Designing a minibinder against a Shewanella DUF306 domain-containing protein

The surface this binder covers on the Shewanella DUF306 domain-containing protein consists mainly of a loop and the helix that follows it. The loop offers a leucine and exposed backbone, while the helix carries a methionine among acidic residues and glutamines. The binder is a 90-residue helical miniprotein that meets this patch with its second and third helices.

Target sequence: MQKAVVVMALVGLISACQSNISGPQLAADLLGKWHINAINQQATLNYSTAYLAFSADGVLSGNNSCNQFGGHYQLQGNQLNLNAEQGTLKACVDALMQQEQQFSQVLPRITQLHMQDDKLTLLDAKRHPILQLTRIQ

Starting binder: SLRAEIRRLFRELRRLLRVVRRLIRGDEEVAKNLSALRFRLRLYEKRFRKAGNNPRALRKLINYMREFIRFVREYIERVRAEQAARRRRR

Computed backbone of the complex, before any changes:
């Protein structure tokens, strides 16, 4: 009776403690440049060069196809905090300025990430996709 | 002064955005563009507050705002031309 209860508790604990995602591995995999394919599940313009870049020193940079921006990020597990501000304020064609607005409005909502292969999804607190990205070599 | 010039540029920009608003006339794309133009105006307002009395930051902002005012004026002319062409086809 006591041996069976201990074995079941150990099996339960081992199963609950298993994780396929490591914080250091996820942080390393995040580094580099990522092309932005969709904002709020709406595809970016087909000529968009918008991207995010994550540096090892916690620096975030990017371009929304119109203007450059920069800031910082913190990653803890799959919890992501972004703090970004517009660096340049150049005027661009109408459609790119609409995309710039959409991009800027959604950034504060991002709190999580999910990564699979060369695809990165940045998510809100309810795990709704906010940005969908593909790794740039 | 640099700050007085920026305040003048804000007055002109707000005037131009009122013109854009009057050009909507049920055109949803013009309404979306106005929203984006107003968002950019808010970015300039934020940058102006951050610049304080820093002359280098103020001069850079003046250059951005003058470029943007030229863009908005050209945009207004494109919308007017498109709307006039539609009226001729009726």
């Amino acid at each position: 009776m006591q041996k069976a209860v201990v074995v079941m508790a150990l099996v339960g604990l081992i199963s609950a403690c298993q994780s396929n995602i490591s914080g250091p591995q996820l942080a390393a995999d995040l580094l580099g440049k990522w092309h932005i394919n969709a904002i709020n599940q709406q595809a970016t313009l087909n000529y968009s060069t918008a991207y995010l870049a994550f540096s090892a020193d916690g620096v975030l940079s990017g371009n929304n196809s119109c203007n450059q921006f920069g800031g910082h990020y913190q990653l803890q597990g799959n919890q992501l905090n972004l703090n970004a501000e517009q660096g340049t304020l150049k005027a661009c064609v109408d459609a790119l300025m609409q995309q710039e607005q959409q991009f800027s409005q959604v950034l504060p909502r991002i709190t999580q990430l999910h990564m699979q292969d060369d695809k990165l999804t940045l998510l809100d607190a309810k795990r709704h996709p906010i940005l969908q990205l593909t790794r740039i070599q | 002064s640099l700050r007085a010039e920026i305040r003048r540029l804000f007055r002109e920009l707000r005037r131009l955005l009122r013109v854009v608003r009057r050009l909507i006339r049920g055109d949803e794309e013009v309404a979306k563009n106005l929203s984006a133009l107003r968002f950019r105006l808010r970015l300039y307002e934020k940058r102006f507050r951050k610049a304080g009395n820093n002359p280098r930051a103020l001069r850079k902002l003046i250059n951005y705002m003058r470029e943007f005012i030229r863009f908005v004026r050209e945009y207004i002319e494109r919308v007017r031309a498109e709307q006039a062409a539609r009226r001729r086809r009726r």

Every structure and binding outcome here is predicted, and none is measured. Each mutant is built on the parent, meaning the best design so far, and compared with it.

1. N33K, A36Y and R40L together are expected to reduce affinity sharply. In the parent, these helix 2 residues face the target closely: N33 hydrogen-bonds to target Q98, A36 sits against M97 and Q98, and R40 pairs with E100 while bonding to the backbone of L89 and K90. Leucine cannot make those polar contacts, and tyrosine may crowd the alanine's space. The mutant has no reliable binding pose, however, and no single swap can be blamed.

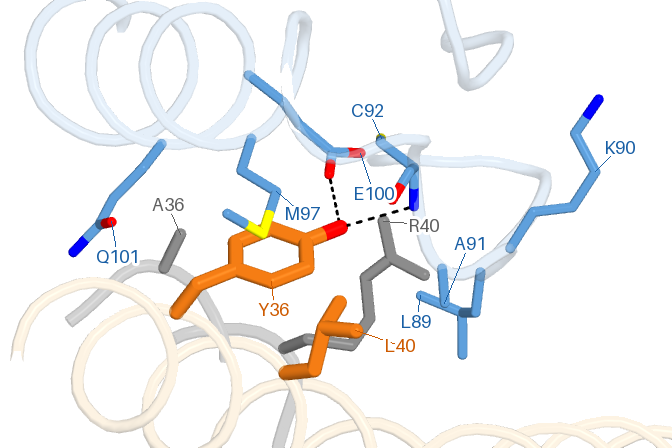
A36Y and R40L near target L89, K90, M97 and E100, with old side chains in gray, new ones in orange and target residues in blue. Dashes in these pictures mark polar contacts in a single prediction; the text goes by what most predictions agree on, which may be fewer bonds.

2. A large drop in affinity is also expected from Y64E with E67K, on helix 3. The parent's Y64 lies across target T88, L89 and K90, and its E67 rests on A91. The mutant cannot be placed with confidence, plausibly because glutamate is a poor substitute for a ring covering the loop, though the charge reversal at 67 may contribute.

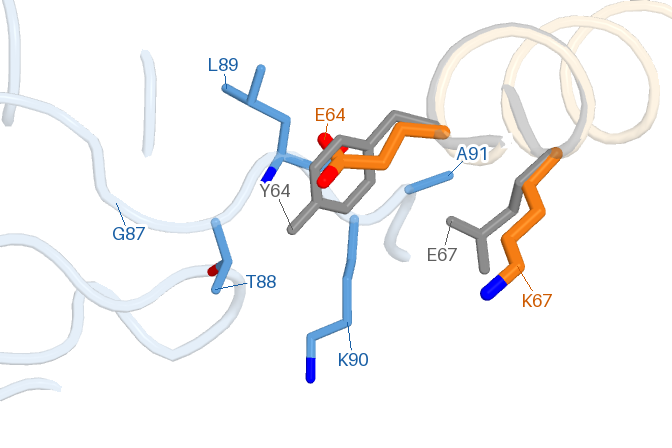
Y64E and E67K laid onto the parent's pose, beside target residues G87 to A91.

3. R47L alone is expected to reduce affinity greatly. The helix 2 arginine touches target L89 and donates a hydrogen bond to the backbone of Q86. Leucine keeps some hydrocarbon but gives up both the reach and the polar tip, which may be why no convincing complex emerges.

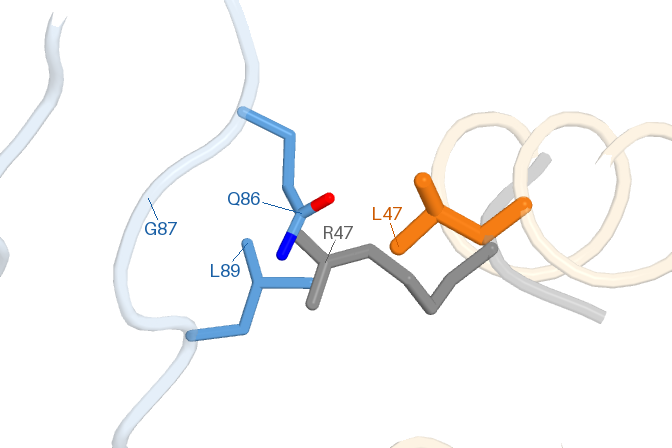
R47L beside target Q86, G87 and L89.

4. F71Y with R87A, both on helix 3, is expected to enhance affinity, and this mutant becomes the parent. F71 lies against target A91, C92, V93 and M97. Tyrosine keeps the A91 and M97 contacts and adds a hydrogen bond to D94, a sensible fit where a nonpolar patch meets an acid. Binder position 87 makes no lasting contact either way, so F71Y is the likelier cause, although it is not tested alone.

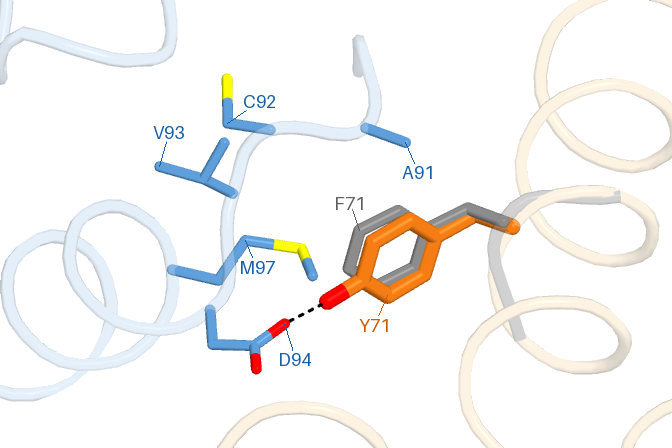
F71Y among target A91, C92, V93, D94 and M97.

5. Combining A36R, L43Y and Y44W is expected to reduce affinity severely. On the parent's helix 2, A36 meets target M97 and Q98, L43 meets Q86 and L89, and Y44 both touches L89 and bonds to its backbone. All three swaps add bulk, so crowding is a reasonable guess, but there is no dependable pose to check it against.

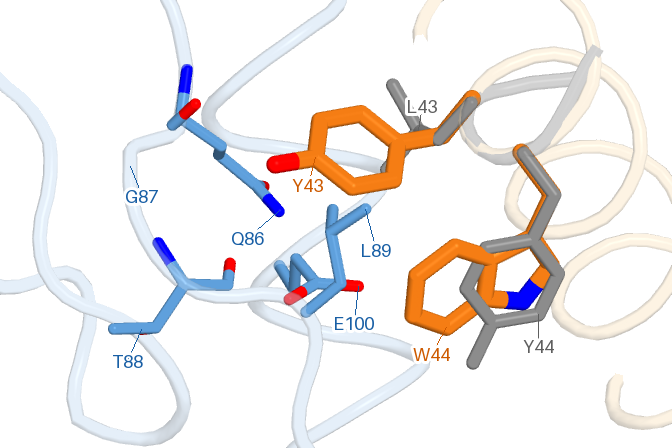
L43Y and Y44W superimposed on the parent's pose, with target Q86 to L89 and E100.

6. With K46F and Y64T, expected affinity falls steeply. The swaps remove the lysine that forms a salt bridge with target E85 and the ring that covers T88 to K90, and the binder's placement becomes uncertain. As with mutant 2, this suggests that position 64 needs its ring, but a second swap again clouds the reading.

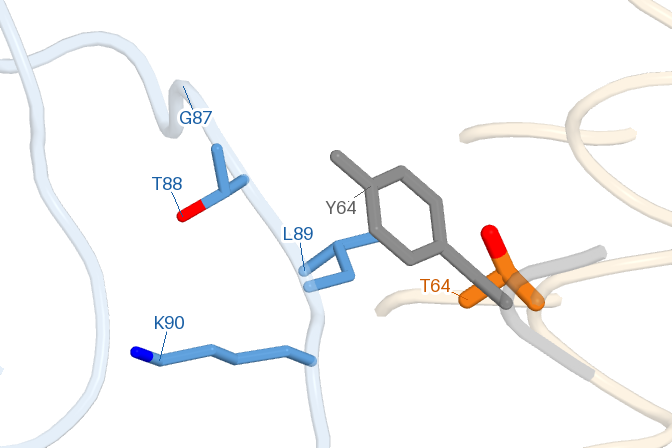
Y64T next to target G87, T88, L89 and K90.

7. The triple swap F39V, Y71W and R78K is expected to reduce affinity by a wide margin. In the parent, F39 leans on target Q101 and S104, while Y71 and R78 both engage target D94. Valine covers less surface, tryptophan is larger and lacks the hydroxyl, and lysine has a shorter reach. Any of these could account for the lack of a well-defined complex.

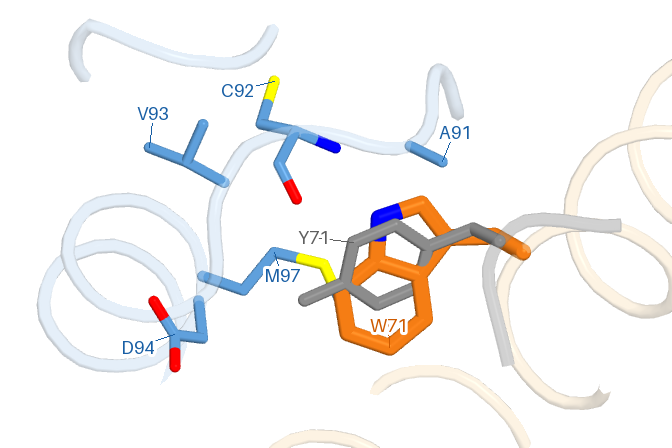
Y71W with target A91 to D94 and M97.

8. L43Y by itself is expected to reduce affinity heavily. The parent's leucine nestles against target Q86 and L89, whereas the tyrosine mutant finds no trustworthy pose. A long, flat ring may fit this spot less well than a compact branched chain. This swap would have been enough to sink mutant 5, though that does not clear the other two.

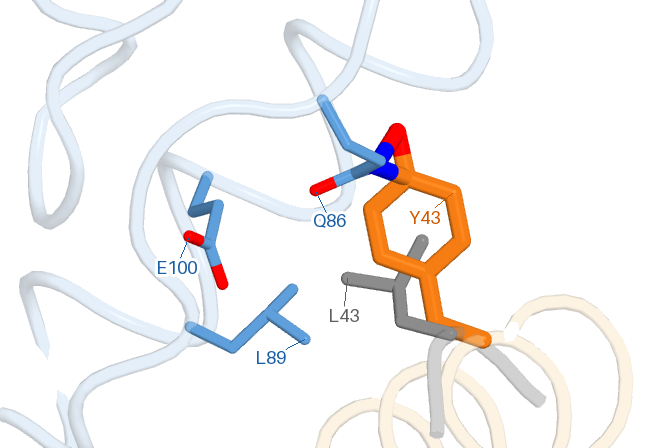
L43Y near target Q86, L89 and E100.

9. F48A is expected to leave affinity about unchanged, so the parent stays. Although this position is on helix 2, neither side chain is in regular contact with the target, which probably explains why so much bulk can go.

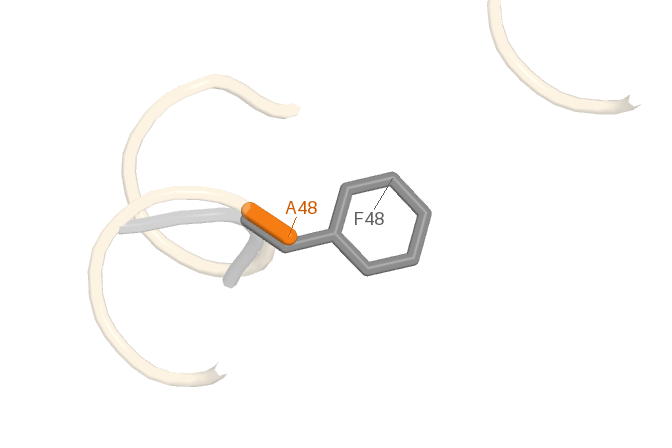
F48A, with no target residue near enough to draw.

10. For L43W, the expectation is greatly reduced affinity. Tryptophan still reaches target Q86 and L89, and binder F39 even picks up target Q105, so the contacts do not explain the loss. Taken with L43Y, it suggests that large aromatics suit this position poorly, even when they can be fitted in.

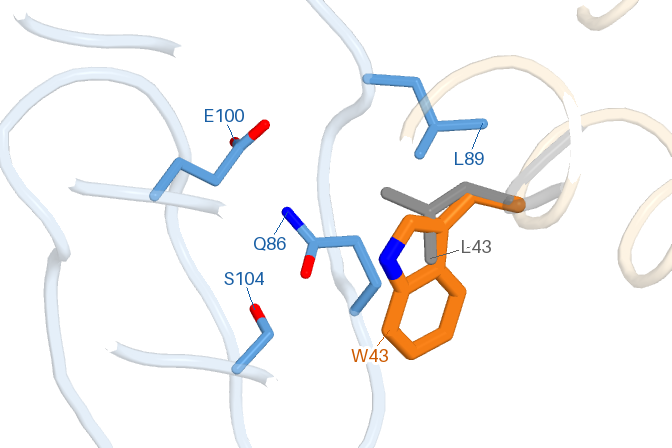
L43W with target Q86, L89, E100 and S104.

11. R40K is expected to enhance affinity and is carried forward. Lysine keeps the salt bridge to target E100 and the hydrogen bond to the K90 backbone, gives up the bond to L89, and now lies against M97. Elsewhere, binder E67 loses a hydrogen bond to the backbone of target A91. The slimmer cation may simply fit better between loop and helix, enough to outweigh the lost bonds.

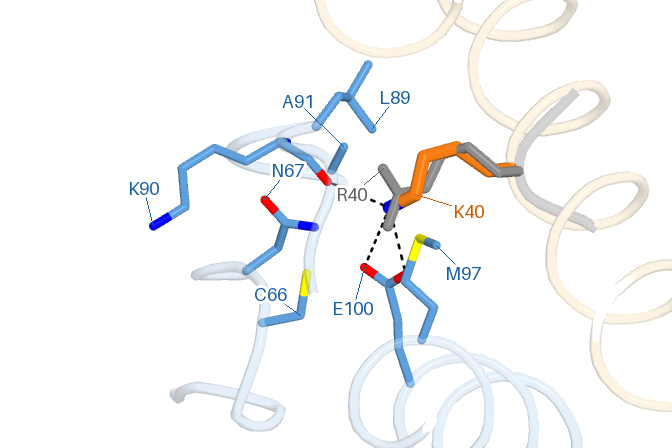
R40K among target residues including L89, K90, M97 and E100.

12. N33Q, L43Y and Y64F are together expected to reduce affinity. Q33 keeps the asparagine's contacts with target D94 and Q98, and Y43 here stays against Q86 and L89. F64 still covers target L89 and K90 but loses T88. Meanwhile, binder K32 gains target Q98 and binder A36 loses M97. L43Y is a natural suspect, although the drop is milder than in mutant 8, which has a different parent and no accompanying swaps.

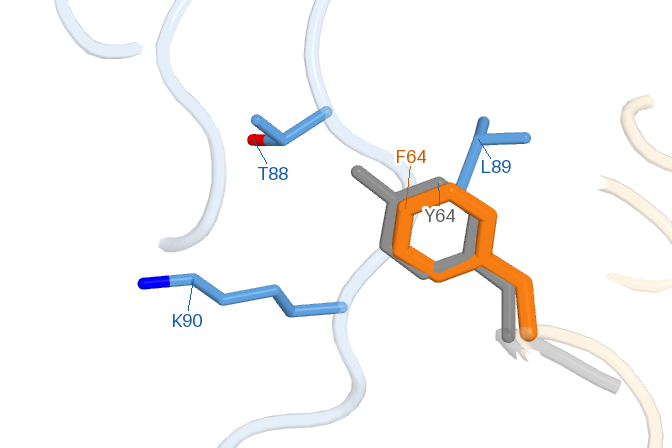
Y64F beside target T88, L89 and K90.

13. Reduced affinity is expected for E67F. The parent's glutamate only grazes target K90 and A91, and phenylalanine makes fuller contact with A91, so packing offers no explanation. Perhaps an acid near the target's lysine is worth more than a ring, or the ring is left too exposed to water.

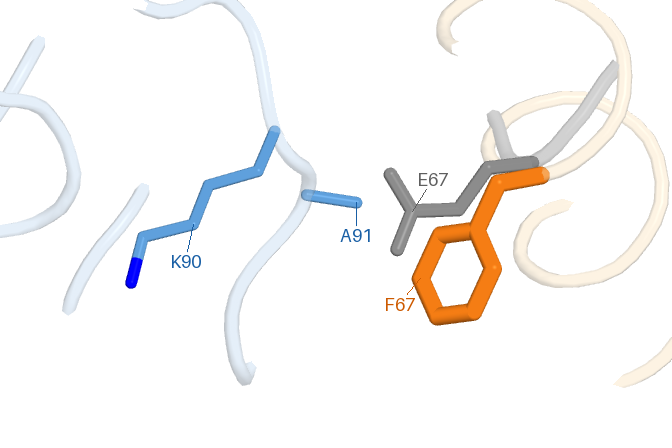
E67F next to target K90 and A91.

14. Pairing E29R with Y75V is expected to reduce affinity. The parent's E29 hydrogen-bonds to target Q98 and its Y75 rests on D94, but neither replacement holds a contact. Binder S35 also loses its bond to target Q101, and target A91 trades contact with binder Y71 for F68. A looser hold on the target helix is the probable cause, with each swap's share unknown.

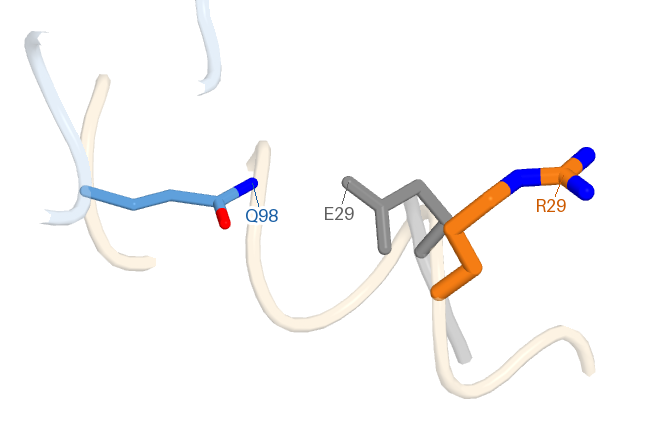
E29R with target Q98.

15. Y44W is expected to reduce affinity drastically. Tryptophan still touches target L89 but loses the hydrogen bond to its backbone. New contacts from binder K32 to target Q98 and from binder F68 to target A91 do not compensate. The tyrosine hydroxyl therefore looks important, though the larger ring could also be at fault.

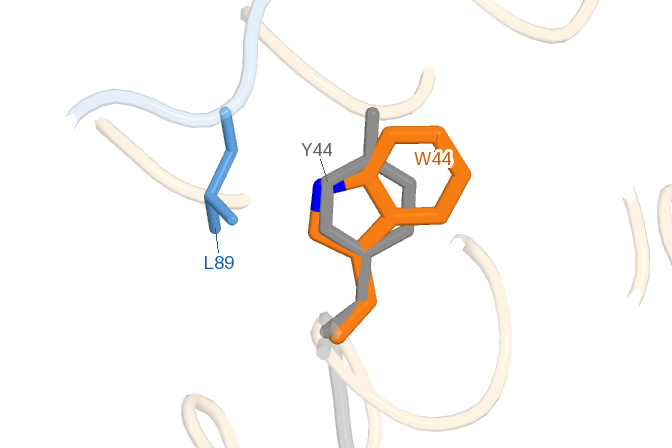
Y44W beside target L89.

16. L37K, F48A and N63G together are expected to enhance affinity, and all three are kept. On helix 2, L37 only brushes target M97, whereas K37 forms a salt bridge with D94. Binder E67 now packs against target A91 and regains its backbone bond, and binder Y71 adds contact with C92. Positions 48 and 63 have no consistent contact before or after, and F48A is neutral in mutant 9. That points to L37K without isolating it.

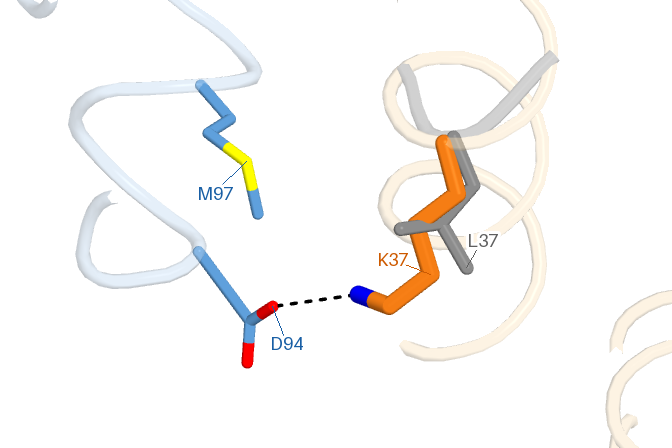
L37K near target D94 and M97.

The best design overall is mutant 16, which carries L37K, R40K, F48A, N63G, F71Y and R87A. Its predicted affinity is far better than the starting binder's, and its interface is modelled with confidence.

Final binder: SLRAEIRRLFRELRRLLRVVRRLIRGDEEVAKNLSAKRFKLRLYEKRARKAGNNPRALRKLIGYMREFIRYVREYIERVRAEQAARARRR

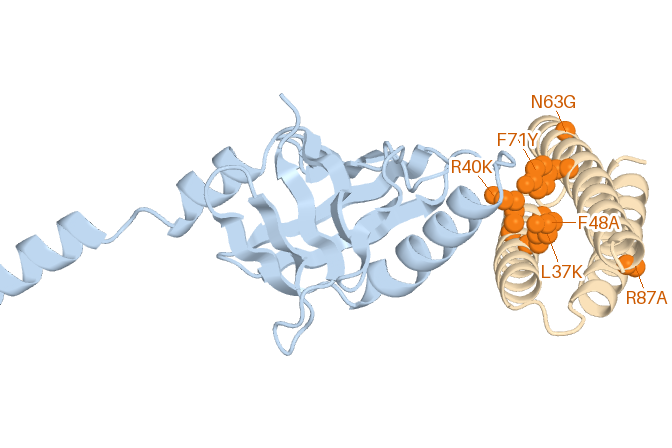
The final complex, with the target in pale blue, the binder in pale orange and side chains that differ from the start as orange spheres.

Against this target, the predictions favor a binder that surrounds the loop's L89 and hydrogen-bonds to the nearby backbone. On the binder, that means a compact leucine at 43, tyrosine at 44 and arginine at 47, each supported by single swaps. Tyrosine at 64 also appears preferred, though that evidence comes only from combined swaps.

Along the target helix, they favor packing around M97 together with polar partners for the acids and glutamines. Lysine at binder position 40 pairs with target E100 and does better than arginine. Binder K37, Y71, Y75 and R78 gather around target D94, a small A36 and an aromatic F68 meet M97, and binder E29 and N33 bond to target Q98.

The changes they disfavor are large aromatics at 43, tryptophan at 44, leucine at 47 and phenylalanine at 67, along with combinations that strip polar partners from the target helix. Away from the contact face, as at binder position 48, there seems to be more freedom.